A nanobody series against a C-type lysozyme inhibitor domain-containing protein

This site asks a binder to cover two kinds of surface at once: strands that mix charged, polar and hydrophobic side chains, and a neighbouring loop rich in proline and small polar residues. Any polar group buried there gives up water and needs a partner in return. The target is a C-type lysozyme inhibitor domain-containing protein from Enterobacterales, and the binder is a 125-residue nanobody. All structures and outcomes here are computed, and none comes from an assay.

Target sequence: MKQLFTVALVLLAGSASAATEGINFKYQKHYTCSWLFTSPPSQAPDLYTAVNPNSGAMTLQRPGAQVYYAKKVTEDIWEEINPTPGQDAEDIRVRSDGVLDTYQGNTKISECIEVE

Starting nanobody: EVQLLESGGGLVQPGGSLRLSCAASGFRLRYYVMSWVRQAPGKGPEWVSGIIGGTGRTYYARSVKGRFTISRDNSKNTLYLQMNSLRAEDTAVYYCARAAPGYYDSDNGYYFEYRGQGTLVTVSS

Co-folded model of the target and the binder:
């Protein structure tokens, strides 16, 4: 539990501007998310994504944090490019039912559902 | 605009059961982590149980695991707590609460941005 505290702090500290709903790219999908590493469970910041159709790469951002990127590894899995030093890379997995899961190492850290 | 309305509390004997309901308006439960929190007279708030509205994943405090069941019906925008095998120490006002997004500090507990007025559960002989 305490080992994931740093992830939340990085997200909060990364924003110089709360602007906008603060999304600095043209997104395709918007998700509401839950942190799974906490007890009790907690609401995570929303996640906005887009997939480049040519490269398959994913652009991601949570409001109040910096944009980040993931390279496609398989049809349903992306791996974070240039992860935060001292943390495992984030893996992004999209399930067949549309739920987006995020992992650090072998630990699922969030699950997200698309806002209709 | 966000409103949470708890109901179903009452007086019950030890070993008995109650089912609490929480009608939500102004937002869709489907998109939020929801919790039941209780406050006994003279004590601070205690987290009881939580559910991820979208996926239905559930969580319980050790003191209630096996006796209480959290659930929700997204079509009715309503959260539930089935309480079985009630004990005197379960006496409290029970609130449903919507978790604030973002930061969580495991040493200091959870931050809830909305809760209802609560429903009183009294477990007494």
């Amino acid at each position: 539990m305490k080992q994931l505290f740093t992830v939340a702090l990085v997200l909060l500290a990364g924003s110089a501007s709360a602007a906008t709903e603060g999304i600095n790219f043209k997104y395709q999908k918007h998700y509401t998310c839950s942190w799974l590493f906490t007890s009790p469970p907690s609401q995570a910041p929303d996640l906005y994504t887009a997939v480049n159709p040519n490269s398959g790469a994913m652009t991601l951002q949570r409001p109040g944090a910096q944009v980040y990127y993931a390279k496609k590894v398989t049809e349903d899995i992306w791996e974070e490019i240039n992860p935060t030093p001292g943390q495992d890379a984030e893996d992004i997995r999209v399930r067949s039912d549309g739920v987006l899961d995020t992992y650090q190492g072998n630990t699922k850290i969030s699950e997200c559902i698309e806002v209709e | 605009e966000v409103q949470l309305l708890e109901s179903g509390g009452g007086l019950v004997q030890p070993g008995g059961s109650l089912r609490l309901s929480c009608a939500a308006s102004g937002f869709r439960l489907r998109y939020y982590v929801m919790s039941w929190v209780r406050q006994a007279p003279g004590k601070g708030p205690e987290w009881v149980s939580g559910i991820i509205g979208g996926t239905g994943r559930t969580y319980y405090a050790r003191s209630v695991k096996g006796r209480f069941t959290i659930s929700r019906d997204n079509s009715k925008n309503t959260l539930y707590l089935q309480m079985n095998s009630l004990r005197a120490e379960d006496t409290a006002v029970y609130y449903c609460a919507r978790a604030a997004p973002g930061y969580y500090d495991s040493d200091n507990g959870y931050y809830f941005e909305y809760r209802g007025q609560g429903t009183l559960v009294t477990v007494s002989s």

Numbering runs sequentially along each chain and follows no antibody scheme. Each step makes substitutions in the parent, the best binder so far, and is compared with it.

Step 1 puts serine in place of Val33 in CDR1, tyrosine in place of Ile52 in CDR2 and alanine in place of Tyr104 in CDR3. Val33 sits against target Ser34, Pro41 and Ser42, and its backbone hydrogen-bonds to target Gln43. Ile52 touches target Ser34, and Tyr104 touches target Thr38. Predicted affinity is far lower than the parent's, and the variant cannot be placed reliably. Lost nonpolar contact or crowding by the new ring could be responsible.

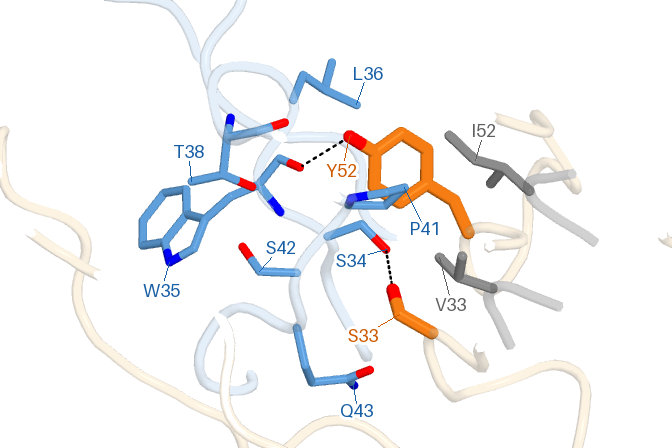
Tyrosine in place of Ile52 and serine in place of Val33 near target Ser34, Pro41, Ser42 and Gln43, with old side chains gray, new ones orange and target residues blue. Each close-up shows one of several predicted models, with close polar atoms joined by dashes; the description keeps to bonds found in a majority of the models.

Step 2 puts serine in place of Tyr32, a CDR1 residue that rests on target Gln43. The variant's affinity is estimated to be lower than the parent's. No dependable structure emerges, but serine is probably too short to cover the glutamine as the ring does.

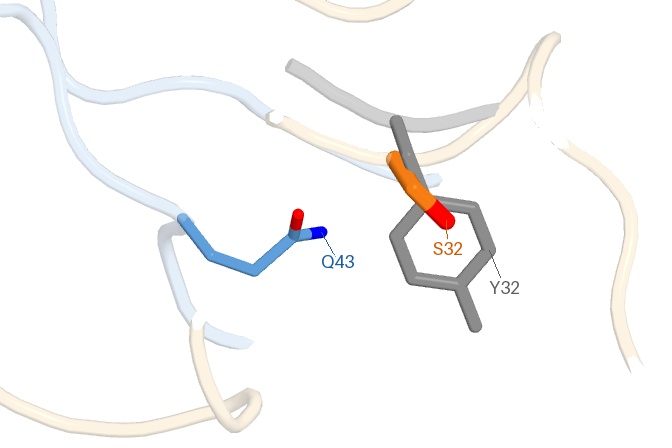
Serine in place of Tyr32 beside target Gln43.

Step 3 puts threonine in place of Tyr103, which reaches from CDR3 to target Leu9 and Leu12. The substitution is expected to leave affinity about intact, and the parent stays. In a shifted pose, Thr103 only grazes target Gln43. Binder Tyr110 gains a hydrogen bond to the backbone of target Ser39, while binder Tyr31 loses its backbone bond to target Thr32. The leucine contacts appear dispensable.

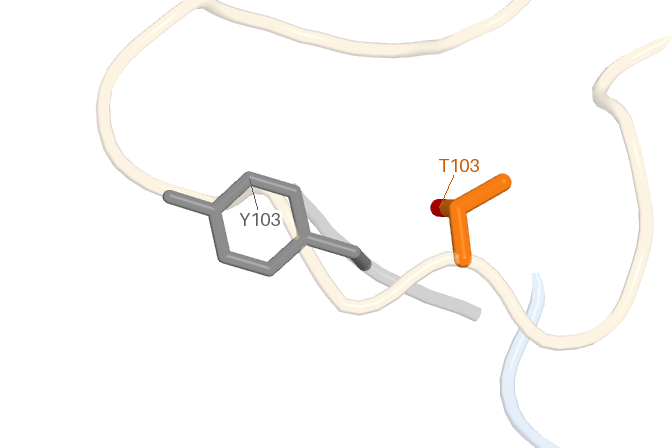
Threonine in place of Tyr103, with the old binder overlaid on the new pose and no target residue near enough to draw.

Step 4 puts tryptophan in place of Tyr31 and phenylalanine in place of Tyr32, the ring over target Gln43. Tyr31 lies against target Thr32, Ile113 and Val115 and hydrogen-bonds to the backbone of target Glu116, while its own backbone bonds to target Thr32 and Gln43. Against the parent, modelled binding is far weaker. The pose is uncertain, though tryptophan may be too broad for the space tyrosine fills, and both positions lose a hydroxyl.

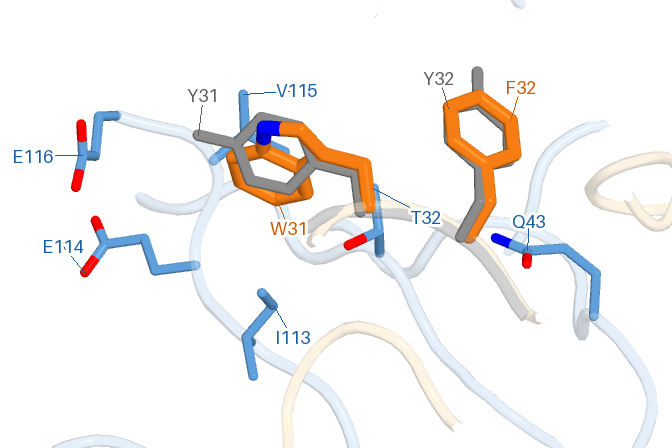
Tryptophan in place of Tyr31 and phenylalanine in place of Tyr32, overlaid on the earlier pose near target Thr32, Gln43 and Ile113 through Glu116.

Step 5 puts glycine in place of Thr55 in CDR2, with alanine in place of Asp107 and lysine in place of Tyr110 in CDR3. Thr55 touches and hydrogen-bonds to target Glu111, Asp107 has no lasting partner, and Tyr110 lies on target Pro40 and Ser42. The combination is predicted to reduce affinity. Without a trustworthy pose, losing the threonine's bond or the ring against proline is only a plausible cause.

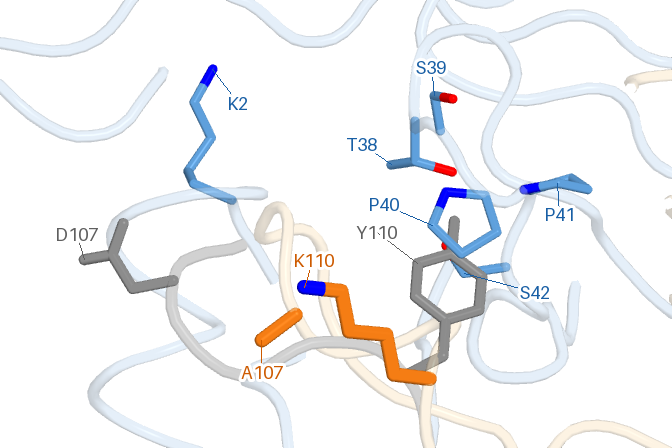
Lysine in place of Tyr110 and alanine in place of Asp107 near target Thr38 through Ser42.

Step 6 puts serine in place of Tyr31, on target Thr32, Ile113 and Val115, and leucine in place of Tyr103, on target Leu9 and Leu12. With both installed, the nanobody is predicted to be a far inferior binder. Its position on the target is unresolved. Since position 103 tolerates threonine in this parent, the shortened side chain at 31 is the likelier cause.

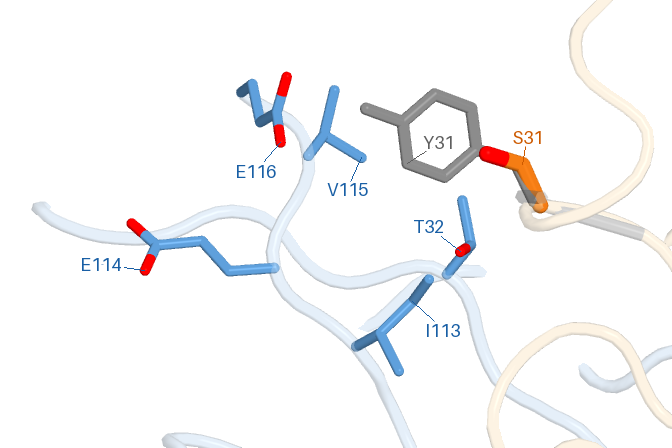
Serine in place of Tyr31, overlaid on the earlier pose near target Thr32, Ile113, Val115 and Glu116.

Step 7 puts arginine in place of Tyr31, aspartate in place of Gly54 and glutamate in place of Pro101. Tyr31 covers the patch around target Ile113, which Gly54 in CDR2 just brushes, and Pro101 in CDR3 leans on target Gln43. Computed affinity is far lower than the parent's. No clear pose results, but placing three charges at largely nonpolar contacts could carry a heavy desolvation cost.

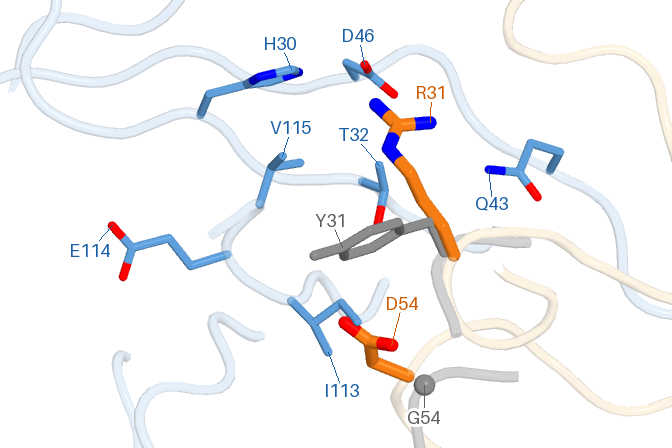
Arginine in place of Tyr31 and aspartate in place of Gly54, overlaid on the earlier pose near target Thr32, Gln43, Ile113 and Val115.

Step 8 puts aspartate in place of Asn108, a CDR3 residue with no persistent target contact. The variant's affinity is estimated to be higher, and it becomes the parent. Asp108 also lacks a steady partner, and the pose shifts to bring binder Arg57 near the like charge of target Arg95. These contacts do not explain the gain.

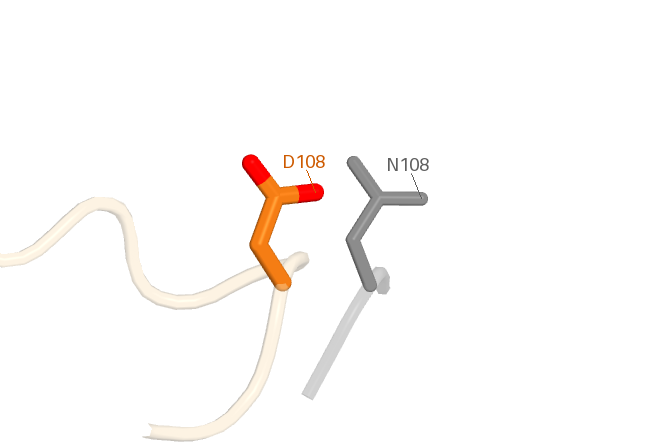
Aspartate in place of Asn108, with no target residue near enough to draw.

Step 9 puts asparagine in place of Tyr110, now resting on target Pro40, and tyrosine in place of Phe112, a CDR3 residue without a regular partner. The pair is expected to raise affinity and is carried forward. In the shifted pose, Asn110 touches and hydrogen-bonds to target Ser42. Tyr112 bonds to the backbone of target Pro41 and pairs backbone to backbone with target Ala8, while binder Arg57 moves away from target Arg95. The added polar contacts may help, but neither substitution can be credited alone.

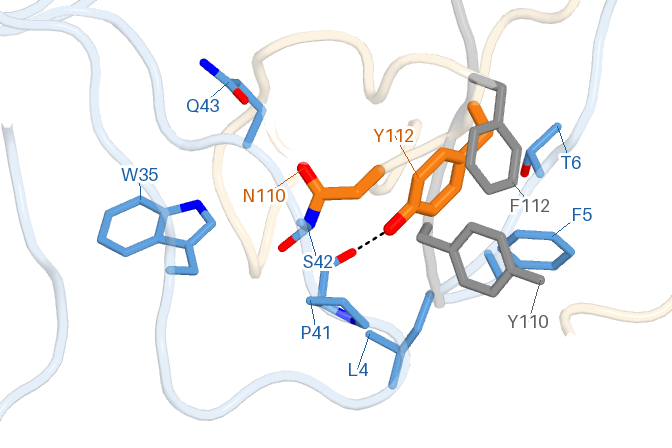
Tyrosine in place of Phe112 and asparagine in place of Tyr110 near target Trp35, Pro41 and Ser42, with the old binder overlaid on the new pose.

Step 10 puts phenylalanine in place of Gly53, threonine in place of Tyr104 and leucine in place of Tyr111. Gly53 in CDR2 has no stable contact, Tyr104 now lies on target Phe37, and Tyr111 in CDR3 skims target Val7. Against the parent, predicted binding is far weaker. Phe53 meets target Thr32, Cys33, Ser34 and Ile113, and Thr104 meets target Trp35 and Phe37, while Leu111 finds no partner. The pose shifts, and binder Thr55 loses its hydrogen bond to target Glu111. Despite its new contacts, the added ring may wedge CDR2 out of position.

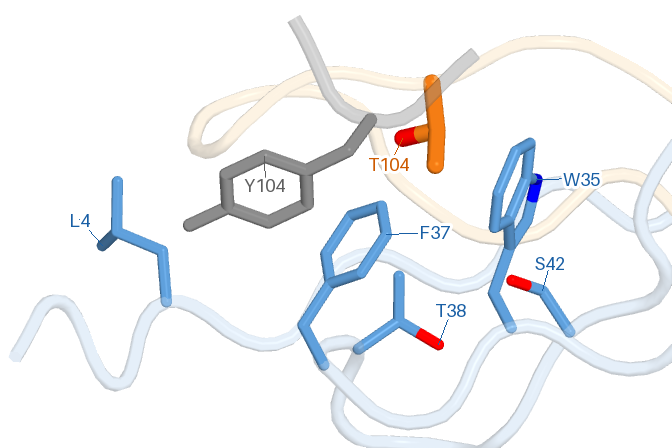
Threonine in place of Tyr104 near target Trp35, Phe37, Thr38 and Ser42.

Step 11 puts lysine in place of Val33, asparagine in place of Pro101 and glutamine in place of Gly109. Val33 nestles among target Ser34, Pro41, Ser42 and Gln43, Pro101 touches that same glutamine, and Gly109 in CDR3 has no settled contact. The set is predicted to reduce affinity sharply. No reliable complex emerges, but a long, charged lysine seems ill suited to the valine's snug position.

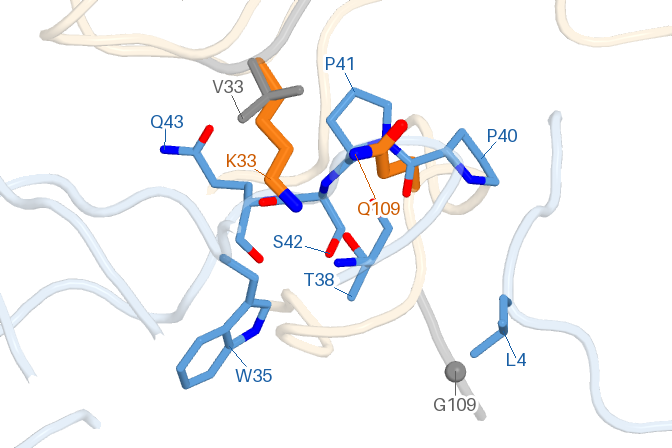
Lysine in place of Val33 and glutamine in place of Gly109, overlaid on the earlier pose near target Trp35 and Pro40 through Gln43.

Step 12 puts glycine in place of Asp107, tyrosine in place of Asn110 and aspartate in place of Glu113, all in CDR3. Asp107 has no lasting partner, Asn110 bonds to target Ser42, and Glu113 lightly touches target Val10 and Leu12. With these installed, the nanobody is predicted to be a superior binder and becomes the parent. Tyr110 returns to target Pro40, Asp113 makes no steady contact, and binder Gly107 and Gly109 both form backbone-to-backbone hydrogen bonds with target Ser39. As the pose shifts, binder Tyr104 moves from target Phe37 to Ser42, and binder Tyr112 loses its bond to target Pro41. Glycine's flexibility may let the two loops pair, although its effect is not isolated.

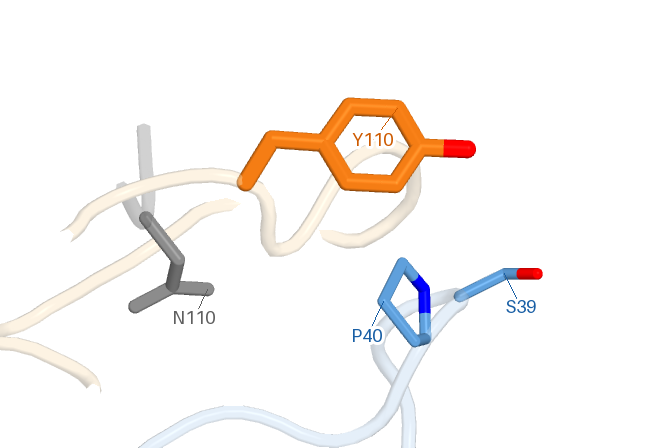
Tyrosine in place of Asn110 beside target Ser39 and Pro40, with the old binder overlaid on the new pose.

Step 13 puts asparagine in place of Arg30, a CDR1 residue lying against target Ile113. Predicted affinity is far lower than the parent's, and the pose is indeterminate. Asparagine probably lacks the reach to cover the isoleucine. Charge may also matter, since Arg30 forms a salt bridge with target Glu116 in the starting design.

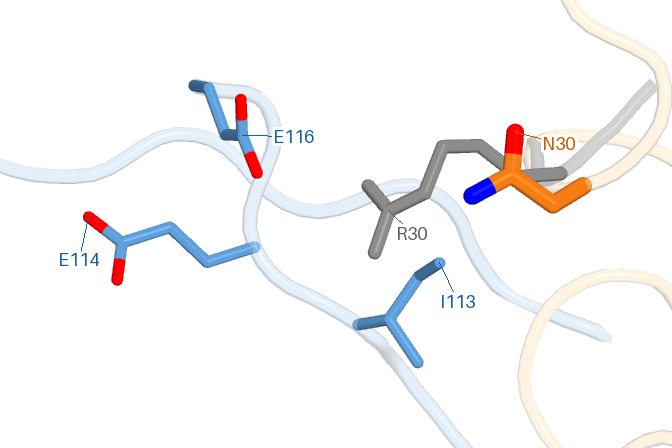
Asparagine in place of Arg30, overlaid on the earlier pose near target Ile113, Glu114 and Glu116.

Step 14 puts phenylalanine in place of both Tyr31 and Tyr103. Tyr31 still covers its patch and bonds to the backbone of target Glu116. Tyr103 now lies against target Trp35, Pro45 and Arg62 and bonds to the backbone of target Pro63. The variant's affinity is estimated to be far lower than the parent's. It adopts a different pose in which neither phenylalanine holds a contact. Only two hydroxyls are removed, which suggests that at least one helps anchor the binder.

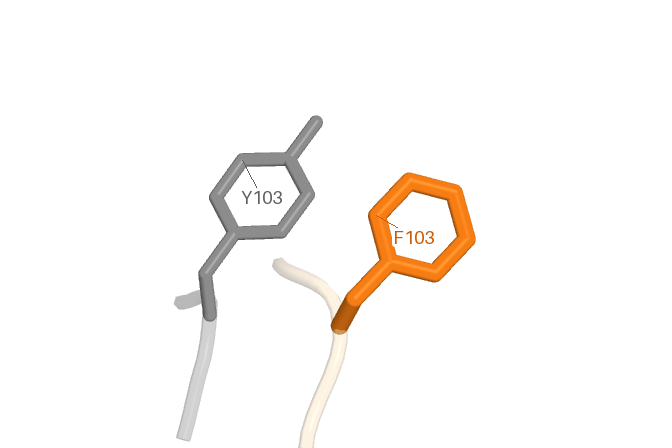
Phenylalanine in place of Tyr103, with the old binder overlaid on the new pose and no target residue near enough to draw.

Step 15 puts leucine in place of Val33, which touches target Ser42 and bonds to target Gln43, and serine in place of Gly109, which pairs with target Ser39. The substitutions are expected to lower affinity. Leu33 keeps the valine's contacts and adds target Pro41, but Ser109 loses the backbone pairing, and binder Tyr32 comes off target Gln43. Extra bulk at either position could disturb the fit.

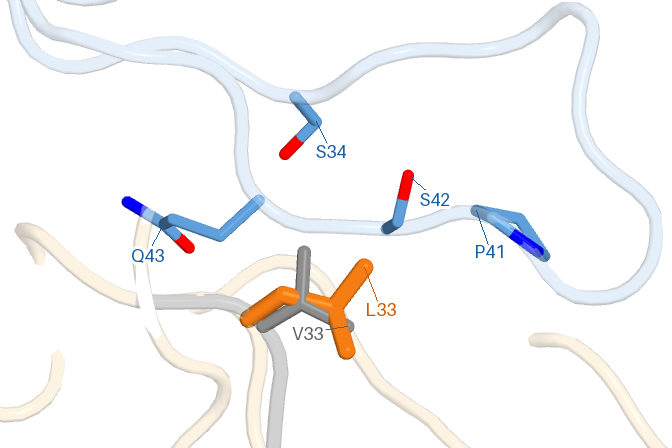
Leucine in place of Val33 among target Ser34, Pro41, Ser42 and Gln43.

Step 16 puts histidine in place of Arg57, leucine in place of Asp108 and histidine in place of Tyr110. Arg57 in CDR2 forms a salt bridge with target Glu111, close to target Arg95 and Lys108. Asp108 brushes target Thr38 and Ser39, and Tyr110 rests on target Pro40. Against the parent, modelled binding is weaker. His110 keeps the proline contact, but His57 scarcely reaches the glutamate and Leu108 has no steady partner. The pose shifts and both glycine bonds to target Ser39 disappear, which may matter as much as the lost salt bridge.

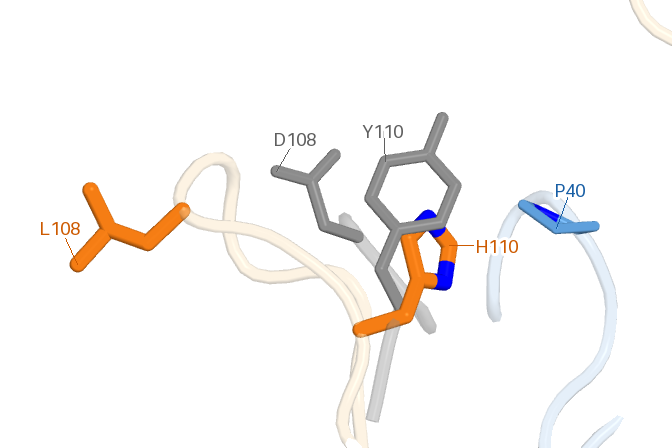
Histidine in place of Tyr110 and leucine in place of Asp108 near target Pro40, with the old binder overlaid on the new pose.

The best design is the variant from step 12, which differs from the start by Gly107, Asp108, Tyr112 and Asp113. It is predicted to bind far better than the starting nanobody, and its interface is modelled with confidence.

Final nanobody: EVQLLESGGGLVQPGGSLRLSCAASGFRLRYYVMSWVRQAPGKGPEWVSGIIGGTGRTYYARSVKGRFTISRDNSKNTLYLQMNSLRAEDTAVYYCARAAPGYYDSGDGYYYDYRGQGTLVTVSS

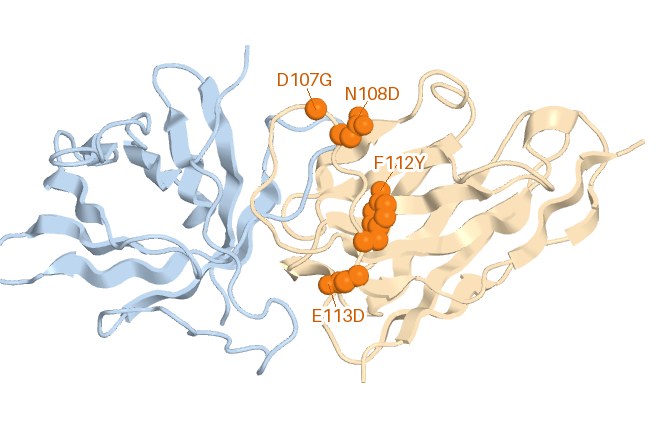
The final complex, with the target pale blue, the binder pale orange and side chains that differ from the start as orange spheres.

The predictions favor leaving CDR1 intact. Single substitutions support a long Arg30 against target Ile113 and an aromatic Tyr32 over target Gln43. Combined substitutions point, less directly, to tyrosine at binder position 31, where its hydroxyl reaches the target backbone, and a compact valine at 33. Similar evidence in CDR2 favors a small residue at 53, with Thr55 and Arg57 facing target Glu111.

Every predicted gain comes from CDR3. The favored loop has glycines at 107 and 109 pairing with target Ser39, aspartate at 108, and Tyr110 on target Pro40, although asparagine at 110 also appears in an improved variant. Binder Tyr103 is replaceable in the starting pose but may matter once it reaches target Trp35 and Pro63. The predictions disfavor variants that add bulk or charge at close contacts around target Ser34 and Gln43, shorten the contacting CDR1 side chains, or strip the hydroxyls from binder Tyr31 and Tyr103 together.